# A minibinder interface on adenosylcobinamide kinase

A methionine near the start of a helix is the landmark of this site on adenosylcobinamide kinase from Bacillota. Its flexible, nonpolar side chain lay against the third helix of a 64-residue minibinder, whose first helix covered an adjoining patch rich in aromatic residues. Nothing was tested at the bench: all structures and effects on binding were computed.

Target sequence: MTALVFGGTASGKSEFAETLAAQGKQRTRIYLATMEPFGQEGQNRIARHRLLRREKGFVTLEQYTALKSLHVESGSTVLLEDLGNLCANEMFSPAGCGGSRAYWEIREGISTLCAQAERIVIVSNDIFSGCEQYGGEMADYLSLMDGLHQWIAGFADLVVEVVCGIPIYHKGGQAC

Starting binder: MDRNSPQGKQVMLIALQVAFDGGTVDDFLEELRAQGFSDEEIEEVQRVFPRDIKQIFETFGNEN

Backbone model:
Amino acid sequence: MTALVFGGTASGKSEFAETLAAQGKQRTRIYLATMEPFGQEGQNRIARHRLLRREKGFVTLEQYTALKSLHVESGSTVLLEDLGNLCANEMFSPAGCGGSRAYWEIREGISTLCAQAERIVIVSNDIFSGCEQYGGEMADYLSLMDGLHQWIAGFADLVVEVVCGIPIYHKGGQAC
Amino acid sequence: MDRNSPQGKQVMLIALQVAFDGGTVDDFLEELRAQGFSDEEIEEVQRVFPRDIKQIFETFGNEN
Repeated sequence: MTALVFGGTASGKSEFAETLAAQGKQRTRIYLATMEPFGQEGQNRIARHRLLRREKGFVTLEQYTALKSLHVESGSTVLLEDLGNLCANEMFSPAGCGGSRAYWEIREGISTLCAQAERIVIVSNDIFSGCEQYGGEMADYLSLMDGLHQWIAGFADLVVEVVCGIPIYHKGGQAC
Repeated sequence: MDRNSPQGKQVMLIALQVAFDGGTVDDFLEELRAQGFSDEEIEEVQRVFPRDIKQIFETFGNEN
């Protein structure tokens, strides 16, 4: 089972995605964190997230780039949070593969996870707000996100938008 | 500042991460300073990336 869960900042998408991932019967639950910490505040946020996820039975793995090299237990549940940070890291981090390769590297990484895990919930950001006239680096970033969203939505069992804590099912939902 | 340089890429990465956390443009500028950007470099960032910064925070943040 593959789900794409997206929404705006503070939409409740993370809580919904966590609940969806926890509905799986798999013995192993992995919280796959893609947010790279900045300074002490970033480290504090990561430590807090680890504690909250541990209470729900998740073990945290941190992978900011090169998702295709990650190995997870076969038949596991993976909560990937989030695609937006993964894209930013691959495009802009010194450890990233750069903008020209990011789509295929991330696509390969997600495909590899889908082959290993039984249940995957991918958290992403809403990209449909703001100004229509985009240019420069942001245009390339949004193009990457849009391409990956379209590709994931093509094979996902569930596509859910979370708005103000309310899940809107764009694909699936009647079977869950 | 070259947009494709390591420093230019760091600017984009910081801006996106601050916006994802619900931060403002002011939070982004403070984070640049915390990461070692000088006042002159921060001013240059605002000259080189004005559209990217605006678009990032309009799309993912709550800052005008």

Each round applied a mutation to the running best, initially the starting binder, and compared the two. Mutated residues belong to the binder, and the partners they touch belong to the target.

## The faces of helices 1 and 3

Round 1 introduced Leu13Ile in helix 1, where the leucine lay against target Phe38, Ala88 and Ser93. The mutation was predicted to destabilize the complex and was dropped. Isoleucine kept Ser93 and reached Phe92 but left Phe38 and Ala88, and binder Leu16 also lost Ala88. Branching closer to the backbone probably fitted this surface less well.

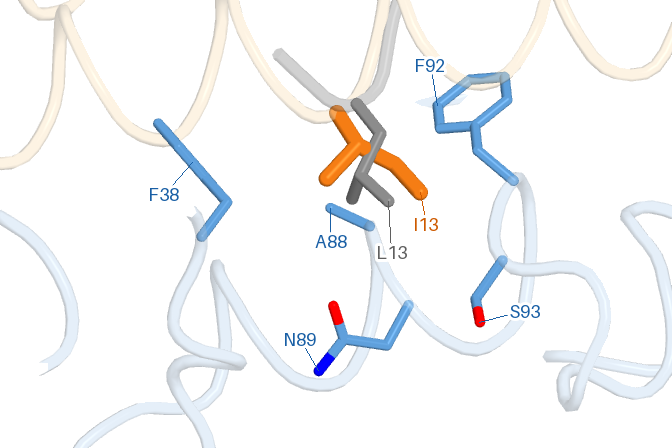
Leu13Ile is shown with target Phe38, Ala88, Phe92 and Ser93, with the old side chain gray, the new one orange and target residues blue. In every panel, a dashed line is a polar contact in that particular model; a bond that most other predictions lack is treated as absent in the text.

In round 2, Ile56Ala shortened a helix 3 side chain resting on target Met138. This was predicted to stabilize the complex and became the running best. Alanine still touched Met138, which gained binder Met12 and Leu16 as partners while losing Phe60, and binder Gln55 reached Leu142. Removing bulk may have let the methionine settle between the binder's helices.

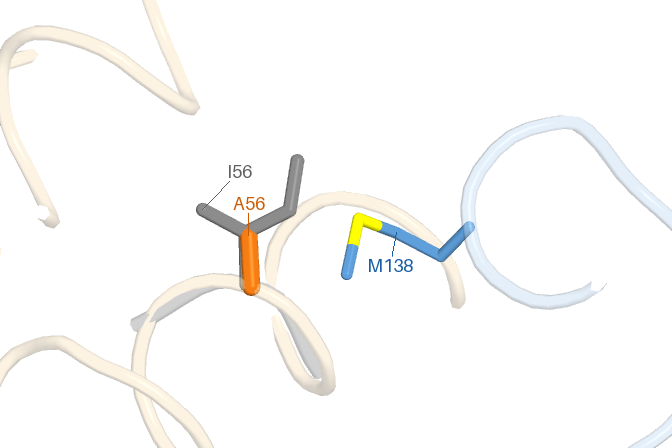
Ile56Ala is shown beside target Met138.

Round 3 tested Gln55Glu at a helix 3 position touching target Met138 and Leu142. Predicted stability was essentially unchanged, and glutamine stayed. Glutamate kept both contacts, suggesting that they depended on the carbon stem the two side chains share.

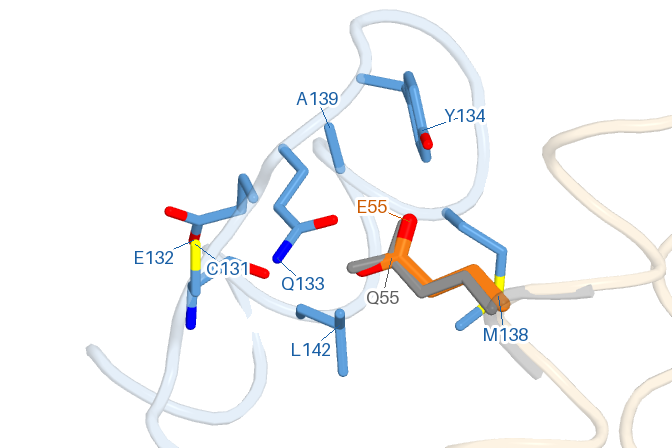
Gln55Glu is shown with target Tyr134, Met138 and Leu142.

Phe20Leu, in round 4, replaced a helix 1 ring that met target Gly84, Asn85, Asn125 and Tyr141. The complex was predicted to be stabilized, and the running best now carried Phe20Leu + Ile56Ala. Leucine retained these partners except Tyr141. Elsewhere, binder Gln55 gained a hydrogen bond to the Glu132 backbone, and binder Gln17 lost one to the Glu36 backbone. The smaller side chain may have eased crowding while still covering the patch.

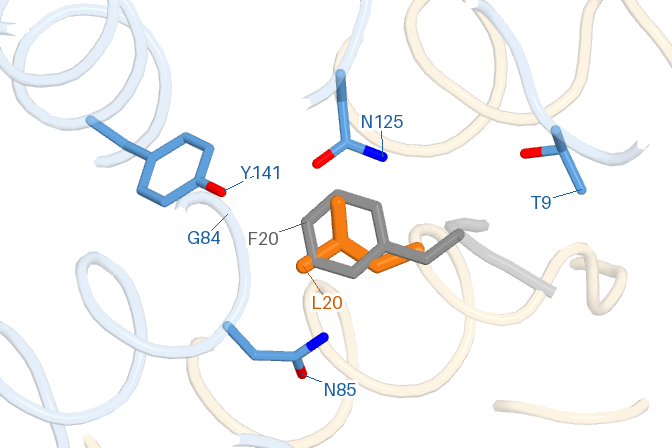
Phe20Leu is shown with target Gly84, Asn85, Asn125 and Tyr141.

## Along helix 3

Round 5 made Asp52Ile. The aspartate touched target Met138 and hydrogen-bonded to the backbone of Glu137 and Met138, despite the nearby negative charge of Glu137. The mutation was predicted to destabilize the complex severely and was discarded. Isoleucine only grazed those residues, and binder Met12 lost Met138. Aspartate probably capped the exposed backbone NH groups at the start of the target helix, which a hydrocarbon side chain cannot do.

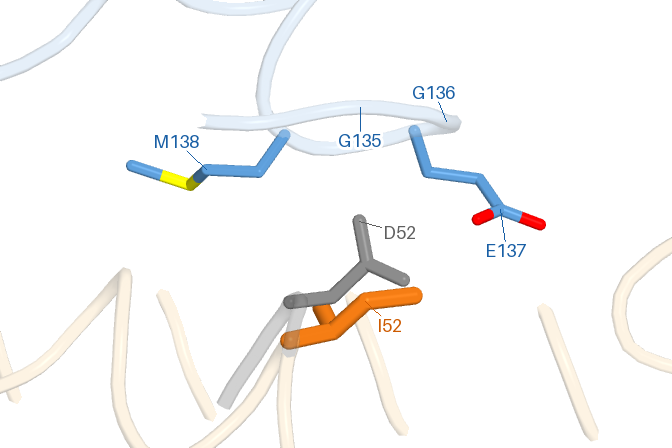
Asp52Ile is shown with target Gly135, Gly136, Glu137 and Met138.

Phe60Trp, in round 6, enlarged a ring lying against target Asn125, Ile127 and Tyr141; this residue's backbone also hydrogen-bonded to Thr9. The prediction was a destabilized complex, so phenylalanine remained. Tryptophan added Met138, Leu142 and a hydrogen bond to the Asp126 backbone, but both it and binder Thr59 lost Ile127. The larger ring may have shifted this end of the helix at a cost its new contacts did not repay.

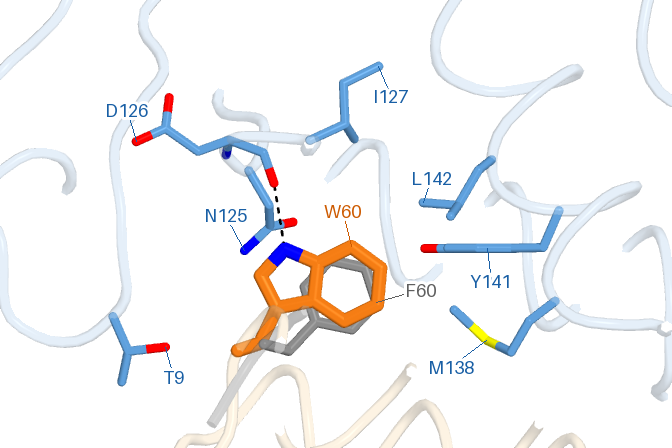
Phe60Trp is shown with target Asn125, Asp126, Ile127, Met138, Tyr141 and Leu142.

Round 7 revisited Gln55Glu, now that the glutamine bonded to the target Glu132 backbone as well as touching Met138 and Leu142. Again no appreciable change in stability was predicted, and the mutation was set aside. Glutamate kept only Met138, so the hydrogen bond apparently contributed little.

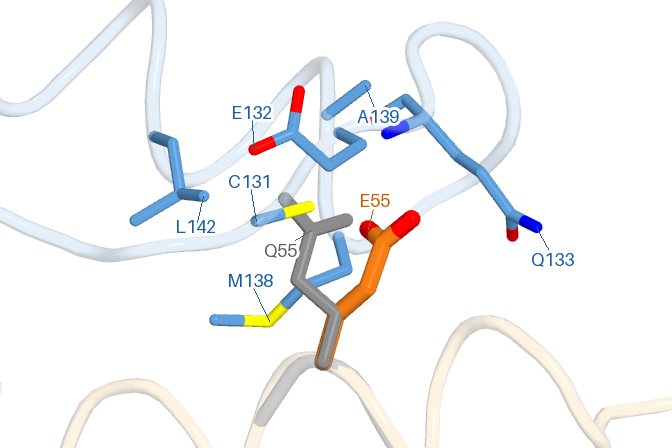
Gln55Glu is shown with target Glu132, Met138 and Leu142.

In round 8, Arg51Gln replaced an arginine leaning on target Tyr134. The complex was predicted to be about as stable as before, and arginine was retained. Glutamine found no lasting partner, which suggested that the tyrosine contact was dispensable.

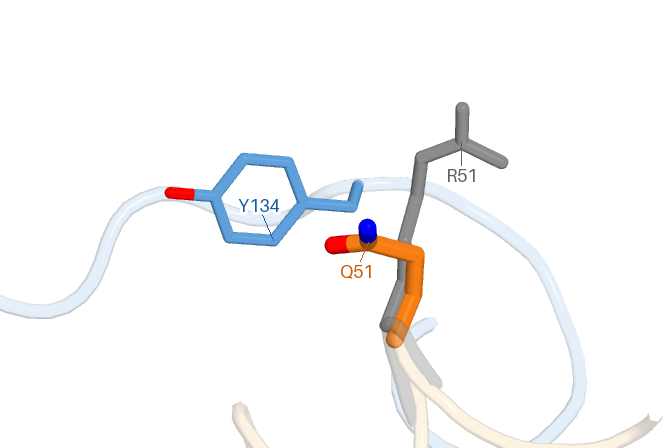
Arg51Gln is shown beside target Tyr134.

Round 9 used Asp52Lys to reverse the charge of the residue bonded to the backbone of target Glu137 and Met138. A large destabilization was predicted, and aspartate stayed. Lysine formed a salt bridge with Glu137, but the backbone bonds disappeared, as did binder Arg3's salt bridge to that glutamate. Like isoleucine, lysine cannot accept hydrogen bonds through its side chain, and charge pairing seemed a poor substitute.

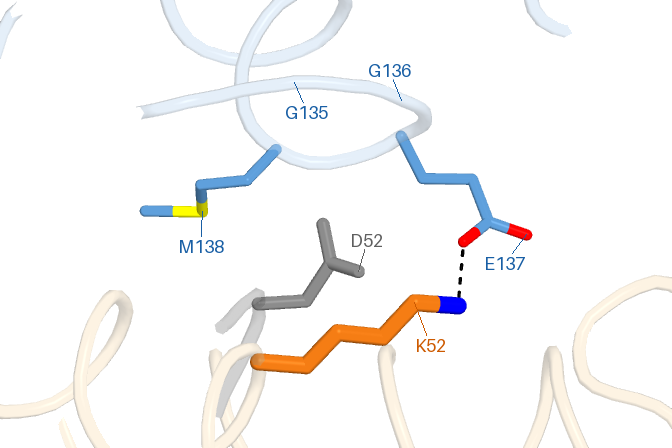
Asp52Lys is shown with target Gly135, Gly136, Glu137 and Met138.

## Helix 3 and the C-terminal tail

Glu63Ile, in round 10, altered a tail residue that merely brushed target Thr9, Ala10 and Ser11. It was predicted to be neutral and was not kept. Isoleucine skimmed Thr9 and Ala10, probably too loosely to bury much nonpolar surface.

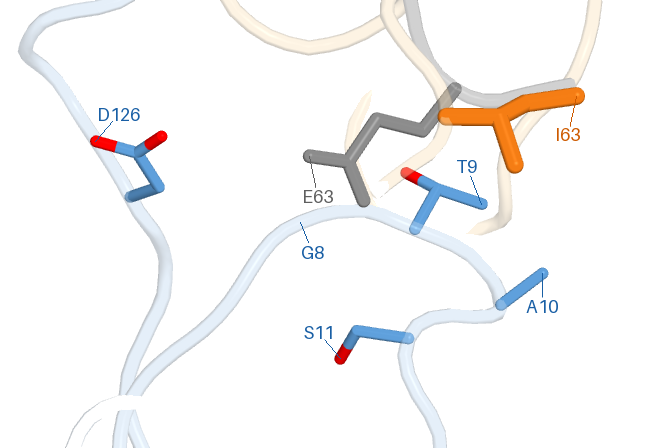
Glu63Ile is shown with target Thr9, Ala10 and Ser11.

Round 11 tested Thr59Ile, where the threonine contacted target Ile127. Predicted stability hardly moved, leaving the running best in place. Isoleucine touched Leu142 instead, perhaps an even trade of nonpolar partners, and binder Gln55 lost its bond to Glu132.

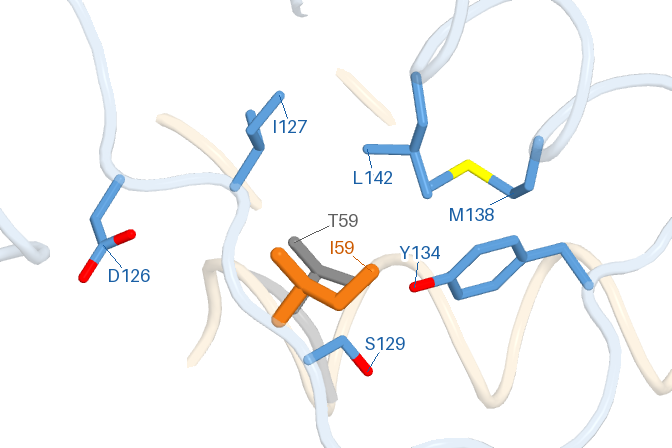
Thr59Ile is shown with target Ile127, Met138 and Leu142.

In round 12, Gln55Tyr put a ring in place of the glutamine that met target Glu132, Met138 and Leu142. The predicted complex was neither stabilized nor destabilized, and the mutation was passed over. Tyrosine lay against Tyr134 and Met138, and binder Asp52 gained a hydrogen bond to Tyr134, while binder Met12 lost Met138. These changes may have offset one another.

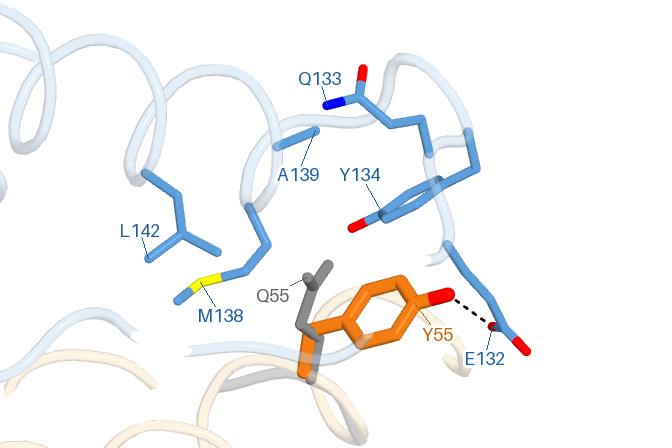
Gln55Tyr is shown with target Glu132, Tyr134, Met138 and Leu142.

Round 13 replaced the same glutamine, with the same partners, through Gln55Met. Stability was predicted to hold level, and glutamine again stayed. Methionine contacted target Gln133, Met138 and Ala139. Every side chain tried here reached Met138, which may have been all the position required.

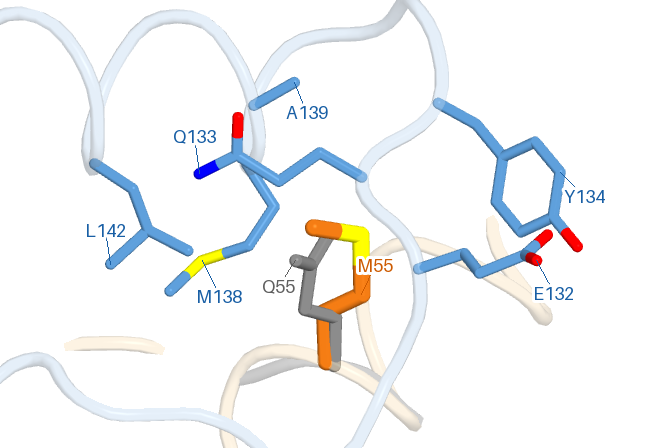
Gln55Met is shown with target Gln133, Met138 and Ala139.

Phe60Leu, in round 14, removed the ring from beside target Asn125, Ile127 and Tyr141. No clear shift in stability was predicted, so it was not carried forward. Leucine kept the backbone bond to Thr9 and exchanged the other partners for Met138. Taken with the tryptophan result, this suggested that the position tolerated shrinking better than enlargement.

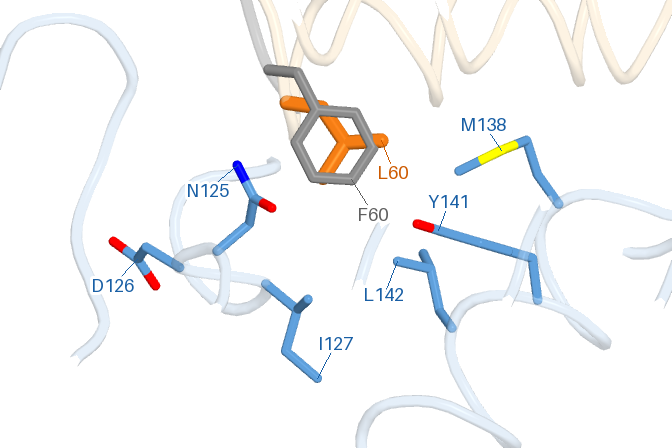
Phe60Leu is shown with target Asn125, Ile127, Met138 and Tyr141.

Round 15 made Glu63Arg at the tail's glancing contact with target Thr9, Ala10 and Ser11. The charge reversal had little predicted effect on stability and was not adopted. Arginine had no persistent partner, consistent with a largely solvent-exposed position.

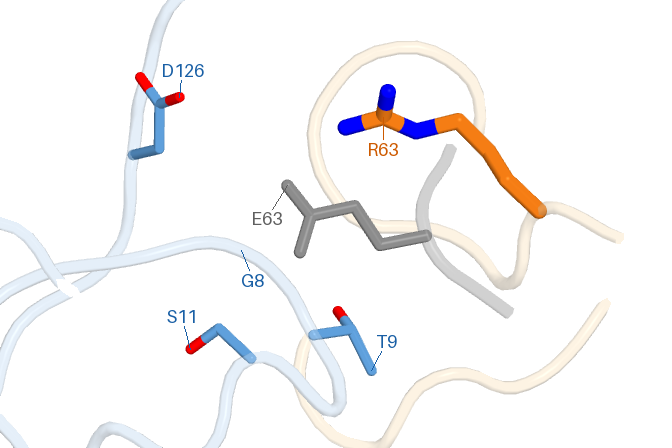
Glu63Arg is shown with target Gly8, Thr9, Ser11 and Asp126.

## The N-terminal loop and helix 1

Round 16 introduced Arg3Lys in the binder's opening loop, where arginine formed a salt bridge with target Glu137. The complex was predicted to be similarly stable, and arginine remained. Lysine touched Glu137 without the salt bridge, implying that this ion pair added little.

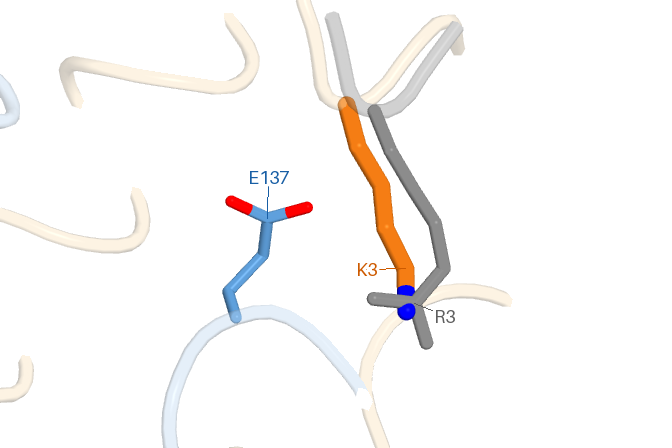
Arg3Lys is shown beside target Glu137.

In round 17, Leu16Gln changed a helix 1 residue surrounded by target Ala88, Phe92, Met138 and Tyr141. It was predicted to destabilize the complex greatly and was rejected. The binder could no longer be placed reliably, so no new contacts could be assigned. Burying a polar amide in this largely nonpolar pocket was the likely cost.

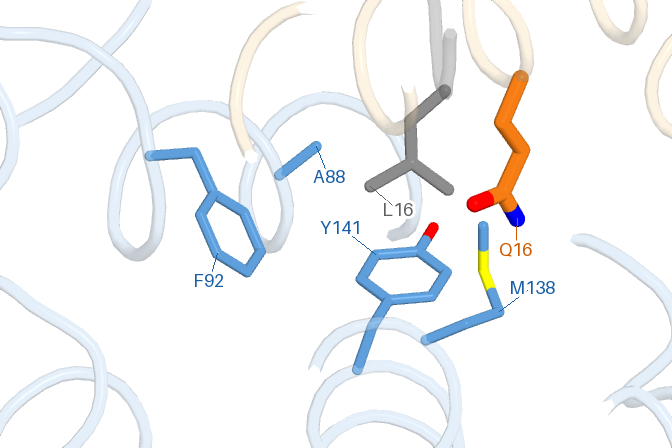
Leu16Gln is shown with target Ala88, Phe92, Met138 and Tyr141.

## The edge near target Ser129

Round 18 tested Asn62His in the tail, where asparagine had no regular contact with the target. Predicted stability stayed much the same, and the mutation was left out. Histidine just reached Ser129, probably too lightly to matter.

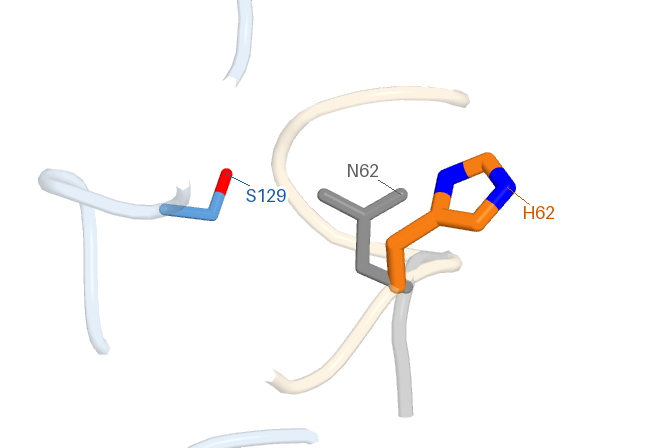
Asn62His is shown beside target Ser129.

Glu58Asp, in round 19, shortened a helix 3 residue that only grazed target Ser129. This was predicted to make no real difference, and glutamate was kept. Aspartate grazed the same serine, as might be expected for a similar side chain at the rim. Binder Gln55 gained a bond to the Gly130 backbone without evident benefit.

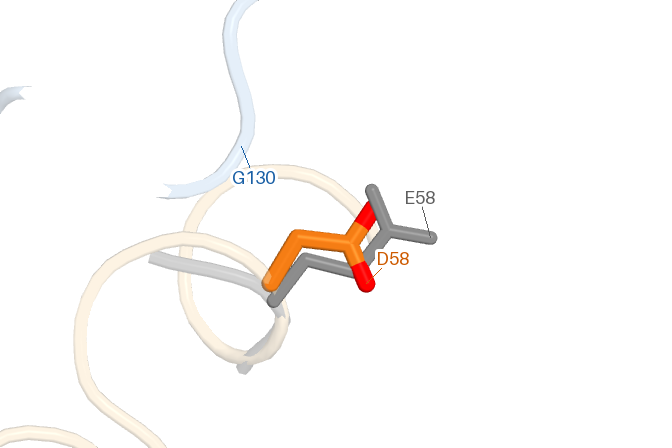
Glu58Asp is shown near target Gly130.

## The interface as a whole

The best design overall was Phe20Leu + Ile56Ala. It was predicted to form a far more stable complex than the starting binder, with a confidently modelled interface.

Final binder: MDRNSPQGKQVMLIALQVALDGGTVDDFLEELRAQGFSDEEIEEVQRVFPRDIKQAFETFGNEN

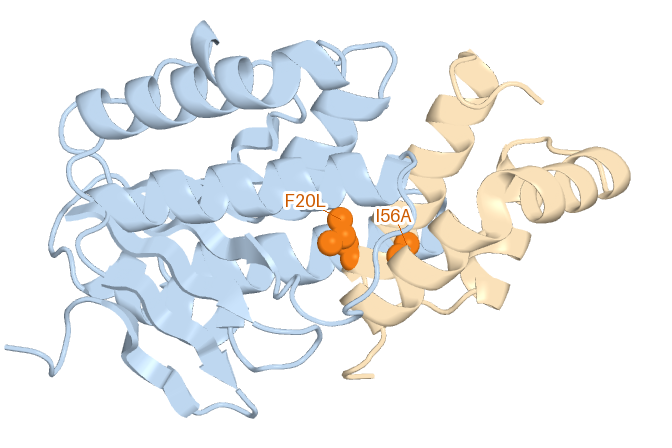
The final complex is shown with the target pale blue, the binder pale orange and the mutated side chains, Leu20 and Ala56, as orange spheres.

The predictions favored an interface built on binder Leu16, filling the pocket formed by target Ala88, Phe92, Met138 and Tyr141, and binder Asp52, accepting hydrogen bonds from the backbone of target Glu137 and Met138. Around these, they favored moderate bulk: alanine at binder position 56 beside Met138, leucine at 20 against Gly84, Asn85 and Asn125, leucine at 13 by Ala88 and Ser93, and phenylalanine or leucine at 60. Binder positions 3, 51, 55, 58, 59, 62 and 63 tolerated the mutations tried but gained nothing from them.

The predictions argued against a polar side chain at 16, isoleucine at 13, tryptophan at 60, and giving up the hydrogen-bond acceptor at 52, even for a salt bridge with target Glu137.